# Side-chain edits in a minibinder against a Sulfolobales phosphoesterase

The target is a phosphoesterase from Sulfolobales.

Target sequence: MKLLVMGNIRFPEPHVESTLSSIIKKEEPETIVLDGDTTQCYWDYECPRVIDVLYVIRSLAPWAQIVYIQGDMDPHAIKCIMAEPRYREEIIATTTYIAEISSTKYFILHGHQGDIDQLRRSISAGPWDWLVVAQHKRLEIDKLARVIYIGGVTKEFPPEARGYLVITDSTHYIRQIRS

Starting binder sequence: GAKELLEELKEGLKELKAEDEEDEAVNRIEKEYNKILNQYKTGTPPSEEILEIKLRRLISAIEARIYFLRKWKANR

The predicted pose of the binder on its target:
């Protein structure tokens, strides 16, 4: 089992498809989790952005399960996905995704909803569970707080914060995107 | 069933390759198709339910890639 967790894609940013293609080729994940701010979608007329980014990712990873987590820039995205007949049964669209891998729980959400303590309380995450967030311009594993900051794919993030998270049966790690 | 979906995919893949045989996503889609086809032919397929999910994902991938390859050509 391999999960790829990517936040802050900012589709359709120039060259983002080649970045996604490179990451997917390197990691060959079974599940792709899009951890918020994947694209801008505040209104119905922006639904095509959500559909287009899902088409790109589907074509780059025809084998993978896709999980779409809403962020603060795409609050209309779940509605868009559920209205699309092709995707409403194929794509998991949610605000929080819980992955349990080899008895380890990962609570994955964008993180715009509050600070770390507020997030743990609101989603009933225990002190030993990992919290995975993309809100901040940070690419870091905080082992004491059990928080993983996955940074972002977008070139708008500073280089040290451009990255993603991989979770496997045995471990998890962050990787920096070289440009 | 699965046999009919595999035949649909064979024709869809032919159309997709006609758009851009060298495209990296086209190569990934073909690789996944051949993997599933081999499992079906060798008698080691996943359950019918899982197989149909995988085949529907491939159909979706083909349609998505044809759309984008044509859109890119039209934007030249």
């Amino acid at each position: 089992m391999k999960l790829l967790v990517m936040g802050n894609i900012r589709f359709p940013e120039p060259h983002v498809e080649s970045t996604l293609s490179s990451i997917i080729k390197k990691e060959e994940p079974e599940t792709i989790v899009l951890d918020g701010d994947t694209t801008q979608c505040y209104w119905d007329y922006e639904c095509p952005r959500v559909i287009d980014v899902l088409y790109v990712i589907r074509s780059l990873a025809p084998w993978a399960q896709i999980v779409y987590i809403q962020g603060d820039m795409d609050p209309h995205a779940i509605k868009c996905i559920m209205a699309e007949p092709r995707y409403r049964e194929e794509i998991i669209a949610t605000t929080t995704y819980i992955a349990e891998i080899s008895s380890t729980k990962y609570f994955i959400l964008h993180g715009h909803q509050g600070d770390i303590d507020q997030l743990r309380r609101s989603i009933s995450a225990g002190p030993w569970d990992w919290l995975v967030v993309a809100q901040h311009k940070r690419l870091e594993i905080d082992k004491l707080a059990r928080v993983i900051y996955i940074g972002g794919v977008t070139k708008e993030f500073p280089p040290e914060a451009r990255g993603y998270l991989v979770i496997t049966d045995s471990t998890h790690y962050i990787r920096q995107i070289r440009s | 069933g699965a046999k009919e979906l595999l035949e649909e995919l064979k024709e869809g893949l032919k159309e997709l390759k006609a758009e851009d045989e060298e495209d990296e996503a086209v190569n990934r889609i073909e690789k996944e198709y051949n993997k599933i086809l081999n499992q079906y032919k060798t008698g080691t397929p996943p359950s019918e339910e899982i197989l149909e999910i995988k085949l529907r994902r491939l159909i979706s991938a083909i349609e998505a890639r044809i759309y984008f390859l044509r859109k890119w050509k039209a934007n030249r």

All structures and effects described here come from computation, and none has been measured in an experiment.

## Mutant 1

Binder Ser60, which rests against target Arg58, changes to Gly. The edit is predicted to be deleterious, so the starting design remains the incumbent. Glycine hardly reaches Arg58, although binder Arg57 gains a salt bridge to target Glu90. Lost packing and glycine's low helix propensity probably outweigh that gain.

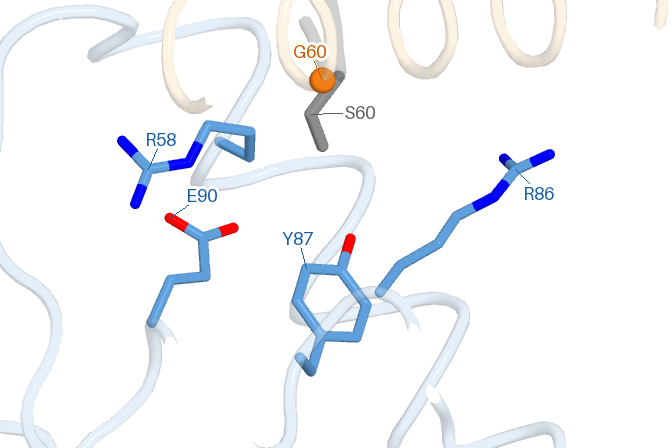
Ser60 to Gly near target Arg58, Arg86 and Glu90, with the old side chain gray, the new one orange and target residues blue. Dashes in these pictures mark polar contacts in a single prediction; the text follows the consensus of the predictions, so the two can differ.

## Mutant 2

The binder takes two edits, Leu9 to Ala and Arg57 to Trp. Leu9 has no lasting target contact, while Arg57 hydrogen-bonds to target Gln65 and the Trp63 backbone but lies against the like-charged Arg58.

Predicted affinity is higher, and this mutant becomes the incumbent. Trp57 spreads across target Arg58, Trp63, Ala64, Gln65 and Glu90. Binder Lys54 now bonds to the Trp63 backbone, while binder Trp72 loses touch with target Glu17. Broader packing and relief of repulsion are the likely gains, though an indirect effect of Ala9 cannot be excluded.

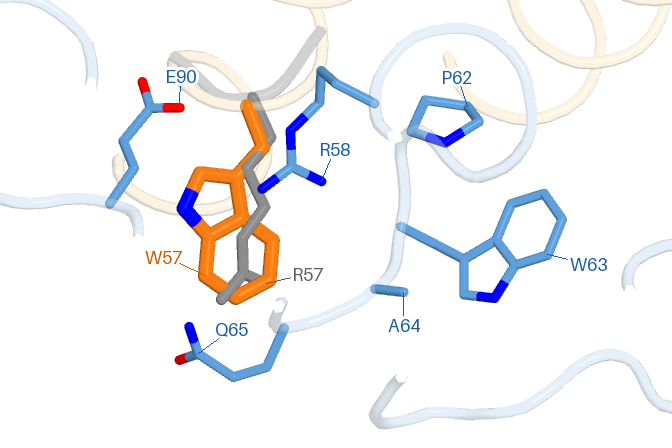
Arg57 to Trp among target Arg58, Trp63, Gln65 and Glu90.

## Mutant 3

This mutant combines Ala25 to Phe, Arg65 to Thr and Phe68 to Arg. Binder Ala25 grazes target Ser59 and Leu60, Arg65 pairs with target Glu17 and touches Ser59, and Phe68 covers target Tyr55 and Val56.

It scores far below the incumbent and cannot be placed reliably on the target. Losing a salt bridge, putting charge on a hydrophobic patch and crowding position 25 could each contribute.

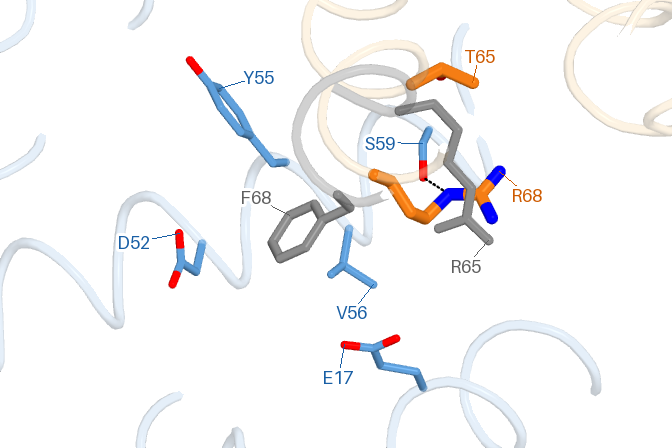
Phe68 to Arg and Arg65 to Thr, with target Glu17, Tyr55, Val56 and Ser59.

## Mutant 4

Next comes Arg28 to Phe, in the binder's second helix. The arginine hydrogen-bonds to target Ser21 and the backbones of Ser21 and Leu60, and lies along Lys25. This edit is expected to hurt badly, and no dependable binding mode emerges. A phenyl ring cannot donate those hydrogen bonds, which suggests that they anchor the helix.

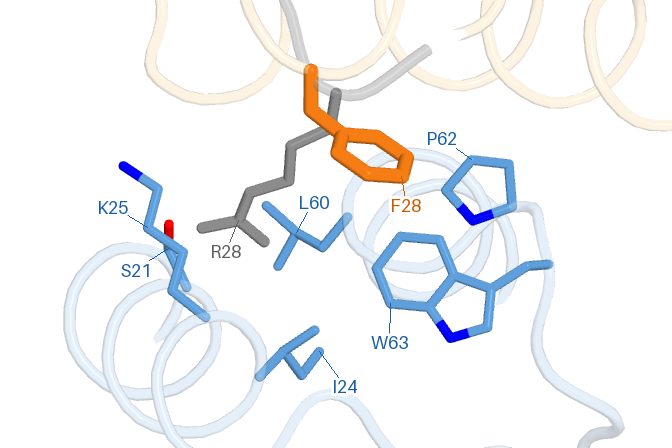
Arg28 to Phe beside target Ser21, Lys25 and Leu60.

## Mutant 5

Binder Ser60, which in the incumbent touches target Arg58 and hydrogen-bonds to Glu90, becomes Asp. The result is a far poorer predicted binder, with an uncertain position on the target. Aspartate is larger and replaces a hydrogen-bond donor with a negative charge, which Glu90 probably repels.

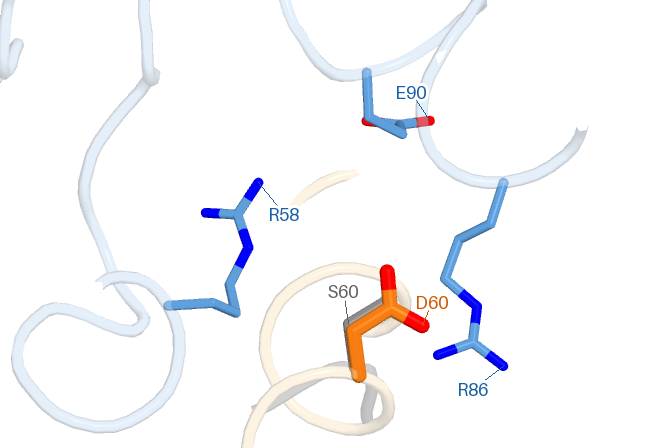
Ser60 to Asp, with target Arg58, Arg86 and Glu90.

## Mutant 6

Lys54 to Leu alters the third-helix binder residue that hydrogen-bonds to the backbone of target Trp63. Predicted affinity is lower, so lysine stays. Leucine only brushes Trp63, apparently too little to make up for the missing bond.

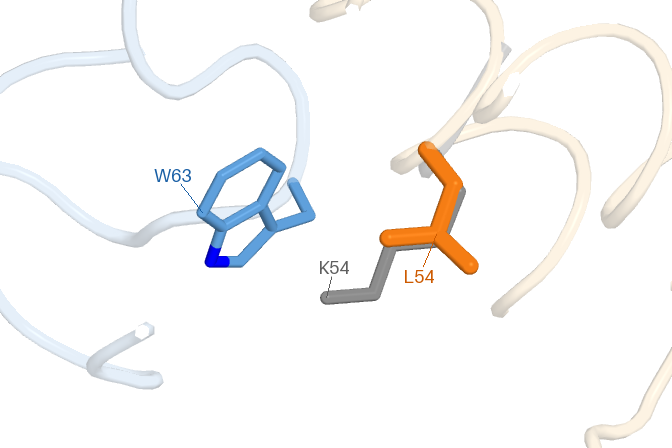
Lys54 to Leu next to target Trp63.

## Mutant 7

Leu58 to Met is paired with Ser60 to Asn. Binder Leu58 skims target Pro62, and Ser60 meets target Arg58 and Glu90. The pair is predicted to be strongly deleterious, leaving no trustworthy model of the complex. Asparagine is uncharged, so size may also matter at position 60, although the methionine could share the blame.

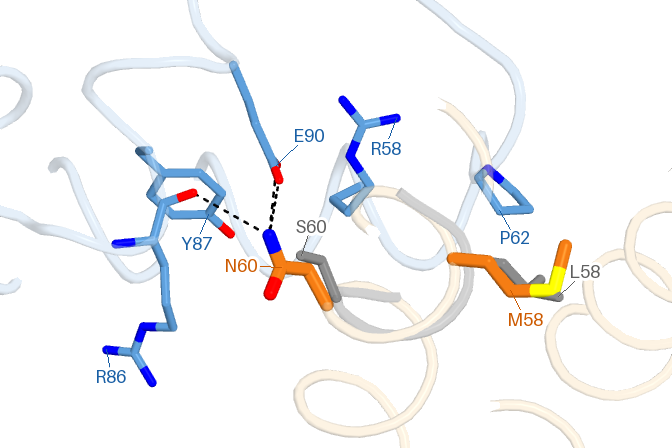
Ser60 to Asn and Leu58 to Met near target Arg58, Pro62 and Glu90.

## Mutant 8

The edit is Phe68 to Ile, where the binder's third helix lies over target Tyr55 and Val56. Predicted affinity is much higher, making this the new incumbent.

Isoleucine keeps the same partners. Elsewhere, binder Arg28 shifts its packing from target Lys25 to Leu60, and binder Ser60 reaches target Arg86. These small changes do not fully explain so large an effect, but a more compact hydrophobic side chain may let the helices settle better.

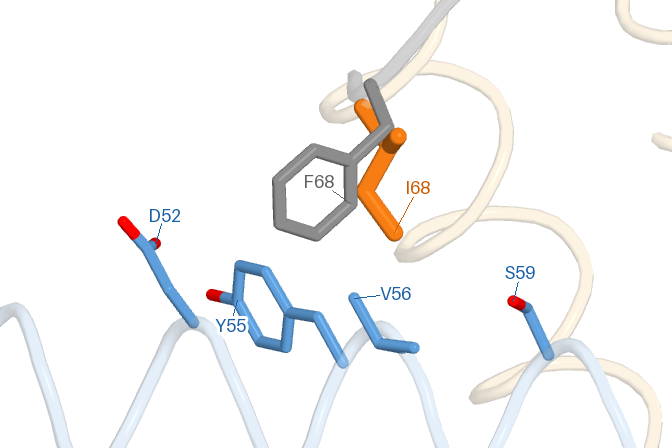
Phe68 to Ile, with target Asp52, Tyr55, Val56 and Ser59.

## Mutant 9

Here the binder receives Ile29 to Tyr, Glu32 to Trp and Glu63 to Lys. Ile29 contacts target Pro62, Glu32 lies against target Pro62 and Trp63, and Glu63 forms a salt bridge with target Arg86.

Together the edits are expected to hurt severely. Tyr29 touches Pro62 and bonds to the backbone of target Ser59, and Trp32 meets Trp63, but Lys63 finds no partner. Binder Arg28 also loses its hydrogen bonds to target Ser21 and Leu60. The bulky rings may displace it, compounding the loss of the salt bridge.

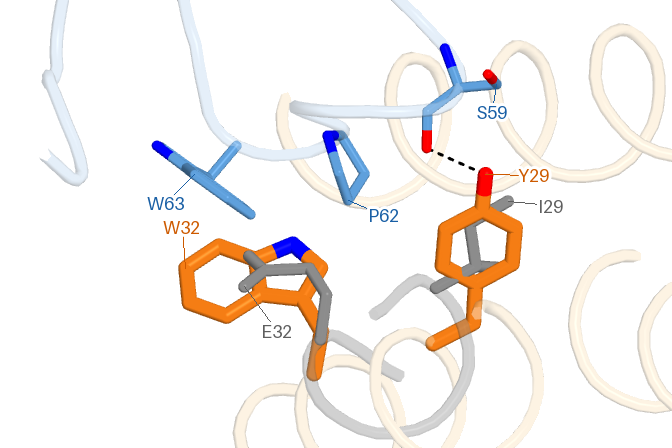
Ile29 to Tyr and Glu32 to Trp around target Ser59, Pro62 and Trp63.

## Mutant 10

The edits are Trp57 to Arg, Ala64 to Ser and Trp72 to Tyr. Binder Trp57 spans target Arg58, Trp63 through Gln65, and Glu90. Binder Ala64 touches target Tyr55, and Trp72 is by now back against target Glu17.

The combination is predicted to be about neutral and is not carried forward. Arg57 again sits near target Arg58, and it takes over the Trp63 backbone bond from binder Lys54. New hydrogen bonds join binder Ser64, Tyr72 and Tyr67 to target Tyr87, Glu17 and Asp52, respectively. They may offset the returning repulsion.

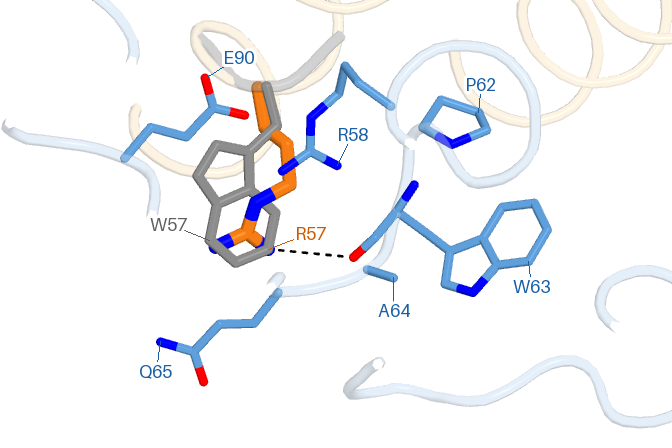
Trp57 to Arg, with target Arg58, Pro62, Trp63 and Ala64.

## Mutant 11

Glu24 to Asp, Ala61 to Glu and Ile68 to Thr come together. Binder Glu24 lightly touches target Ser21 and Lys25, Ala61 nestles against target Arg58 and Pro62, and Ile68 covers target Tyr55 and Val56.

Predicted affinity is far lower than the incumbent's. The binder docks differently, and none of the new residues holds a stable contact. Glutamate may not fit the space alanine occupied, and threonine offers less hydrophobic surface than isoleucine.

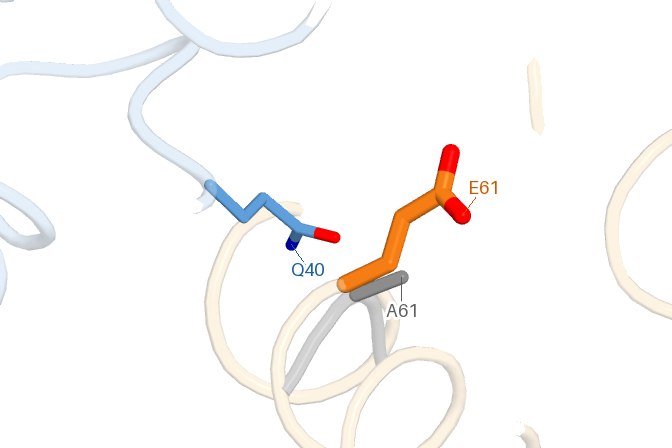
Ala61 to Glu with target Gln40, the old binder overlaid on the new pose.

## Mutant 12

This mutant carries Ile29 to Val, Trp57 to Val and Ile68 to Arg. The old binder residues contact, in turn, target Pro62, the surface around Arg58 and Trp63, and the Tyr55 and Val56 patch.

It is a much poorer predicted binder, with no credible docked arrangement. Both valines probably give up packing, and arginine seems ill suited to a hydrophobic site, but their effects cannot be separated.

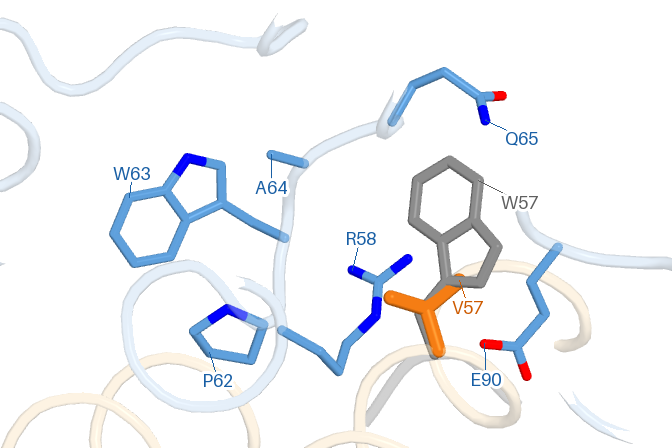
Trp57 to Val near target Arg58, Trp63 and Gln65, with the mutant superimposed on the incumbent's pose.

## Mutant 13

The binder edits are Ile29 to Gly, Lys54 to Val and Ser60 to Glu. Ile29 leans on target Pro62, Lys54 bonds to the target's Trp63 backbone, and Ser60 touches target Arg86 while bonding to Glu90.

The set scores far below the incumbent, and its placement is unresolved. Plausibly, glycine sheds packing, valine loses a hydrogen bond and glutamate brings bulk and like charge close to Glu90.

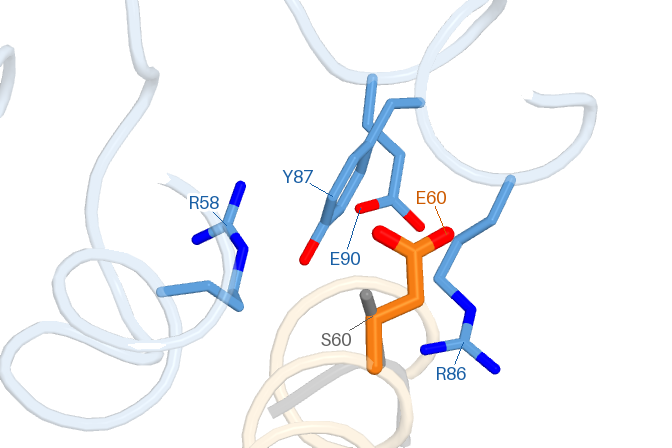
Ser60 to Glu near target Arg58, Arg86 and Glu90, with the mutant overlaid on the incumbent's pose.

## Mutant 14

Ile36 to Tyr and Arg56 to Lys accompany Trp72 to Arg. Binder Ile36 has no consistent target partner, Arg56 just reaches target Glu90, and Trp72 rests against target Glu17.

These edits are predicted to be beneficial, and all three enter the incumbent. Arg72 forms a salt bridge with Glu17, while Tyr36 and Lys56 only graze target Trp63 and Glu90, respectively. The new charge pair is a plausible explanation, though no mutant tests it alone.

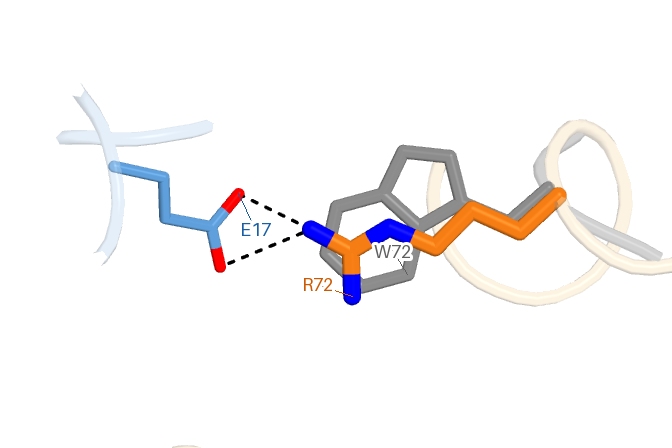
Trp72 to Arg beside target Glu17.

## Mutant 15

Ile50 to Val trims a third-helix binder residue that makes no sustained contact with the target. Predicted affinity is essentially unchanged, and the incumbent stays. Valine does not engage the target either, which probably explains why the lost carbon matters little.

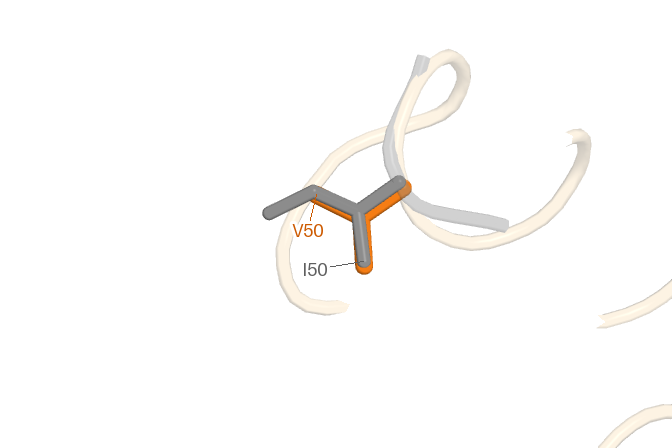
Ile50 to Val, with no target residue near enough to show.

## The final design and what the target favors

Mutant 14 is the best design, a far better predicted binder than the start, and its interface is modelled with confidence. It carries Leu9 to Ala, Ile36 to Tyr, Arg56 to Lys, Arg57 to Trp, Phe68 to Ile and Trp72 to Arg.

Final sequence: GAKELLEEAKEGLKELKAEDEEDEAVNRIEKEYNKYLNQYKTGTPPSEEILEIKLKWLISAIEARIYILRKRKANR

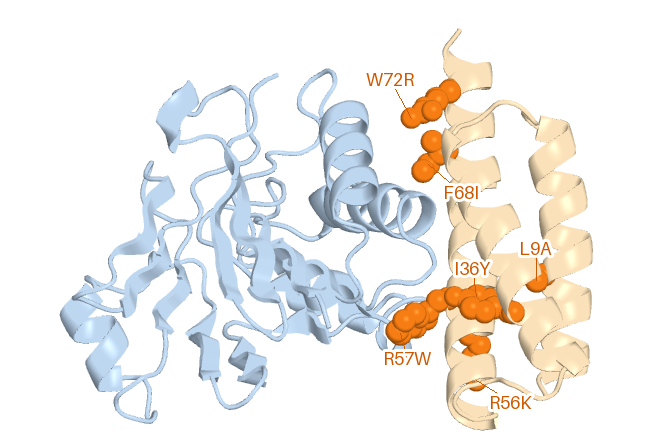
The final complex, with the target pale blue, the binder pale orange and side chains that differ from the start as orange spheres.

The predictions favor hydrophobic packing at two sites on the binder's third helix. Position 68 suits a compact isoleucine against target Tyr55 and Val56, and position 57 appears to suit a broad, uncharged tryptophan beside target Arg58 and Trp63. Binder Ile29, Glu32, Ala61, Ala64 and Tyr67 supply further packing.

They also favor specific hydrogen-bond donors on the binder: Arg28 for target Ser21 and the Leu60 backbone, Lys54 for the Trp63 backbone, and a small Ser60 for Glu90. Complementary charges complete the modelled interface, with binder Arg65 and Arg72 facing target Glu17, Lys71 facing target Asp52, and Glu63 facing target Arg86.

Single edits argue against hydrophobic replacements for binder Arg28 or Lys54, and against glycine or aspartate at position 60. Combined edits suggest, less firmly, avoiding larger side chains at 60 and 61, polar or charged ones at 68, bulky rings at 29 and 32, and a positive charge at 63.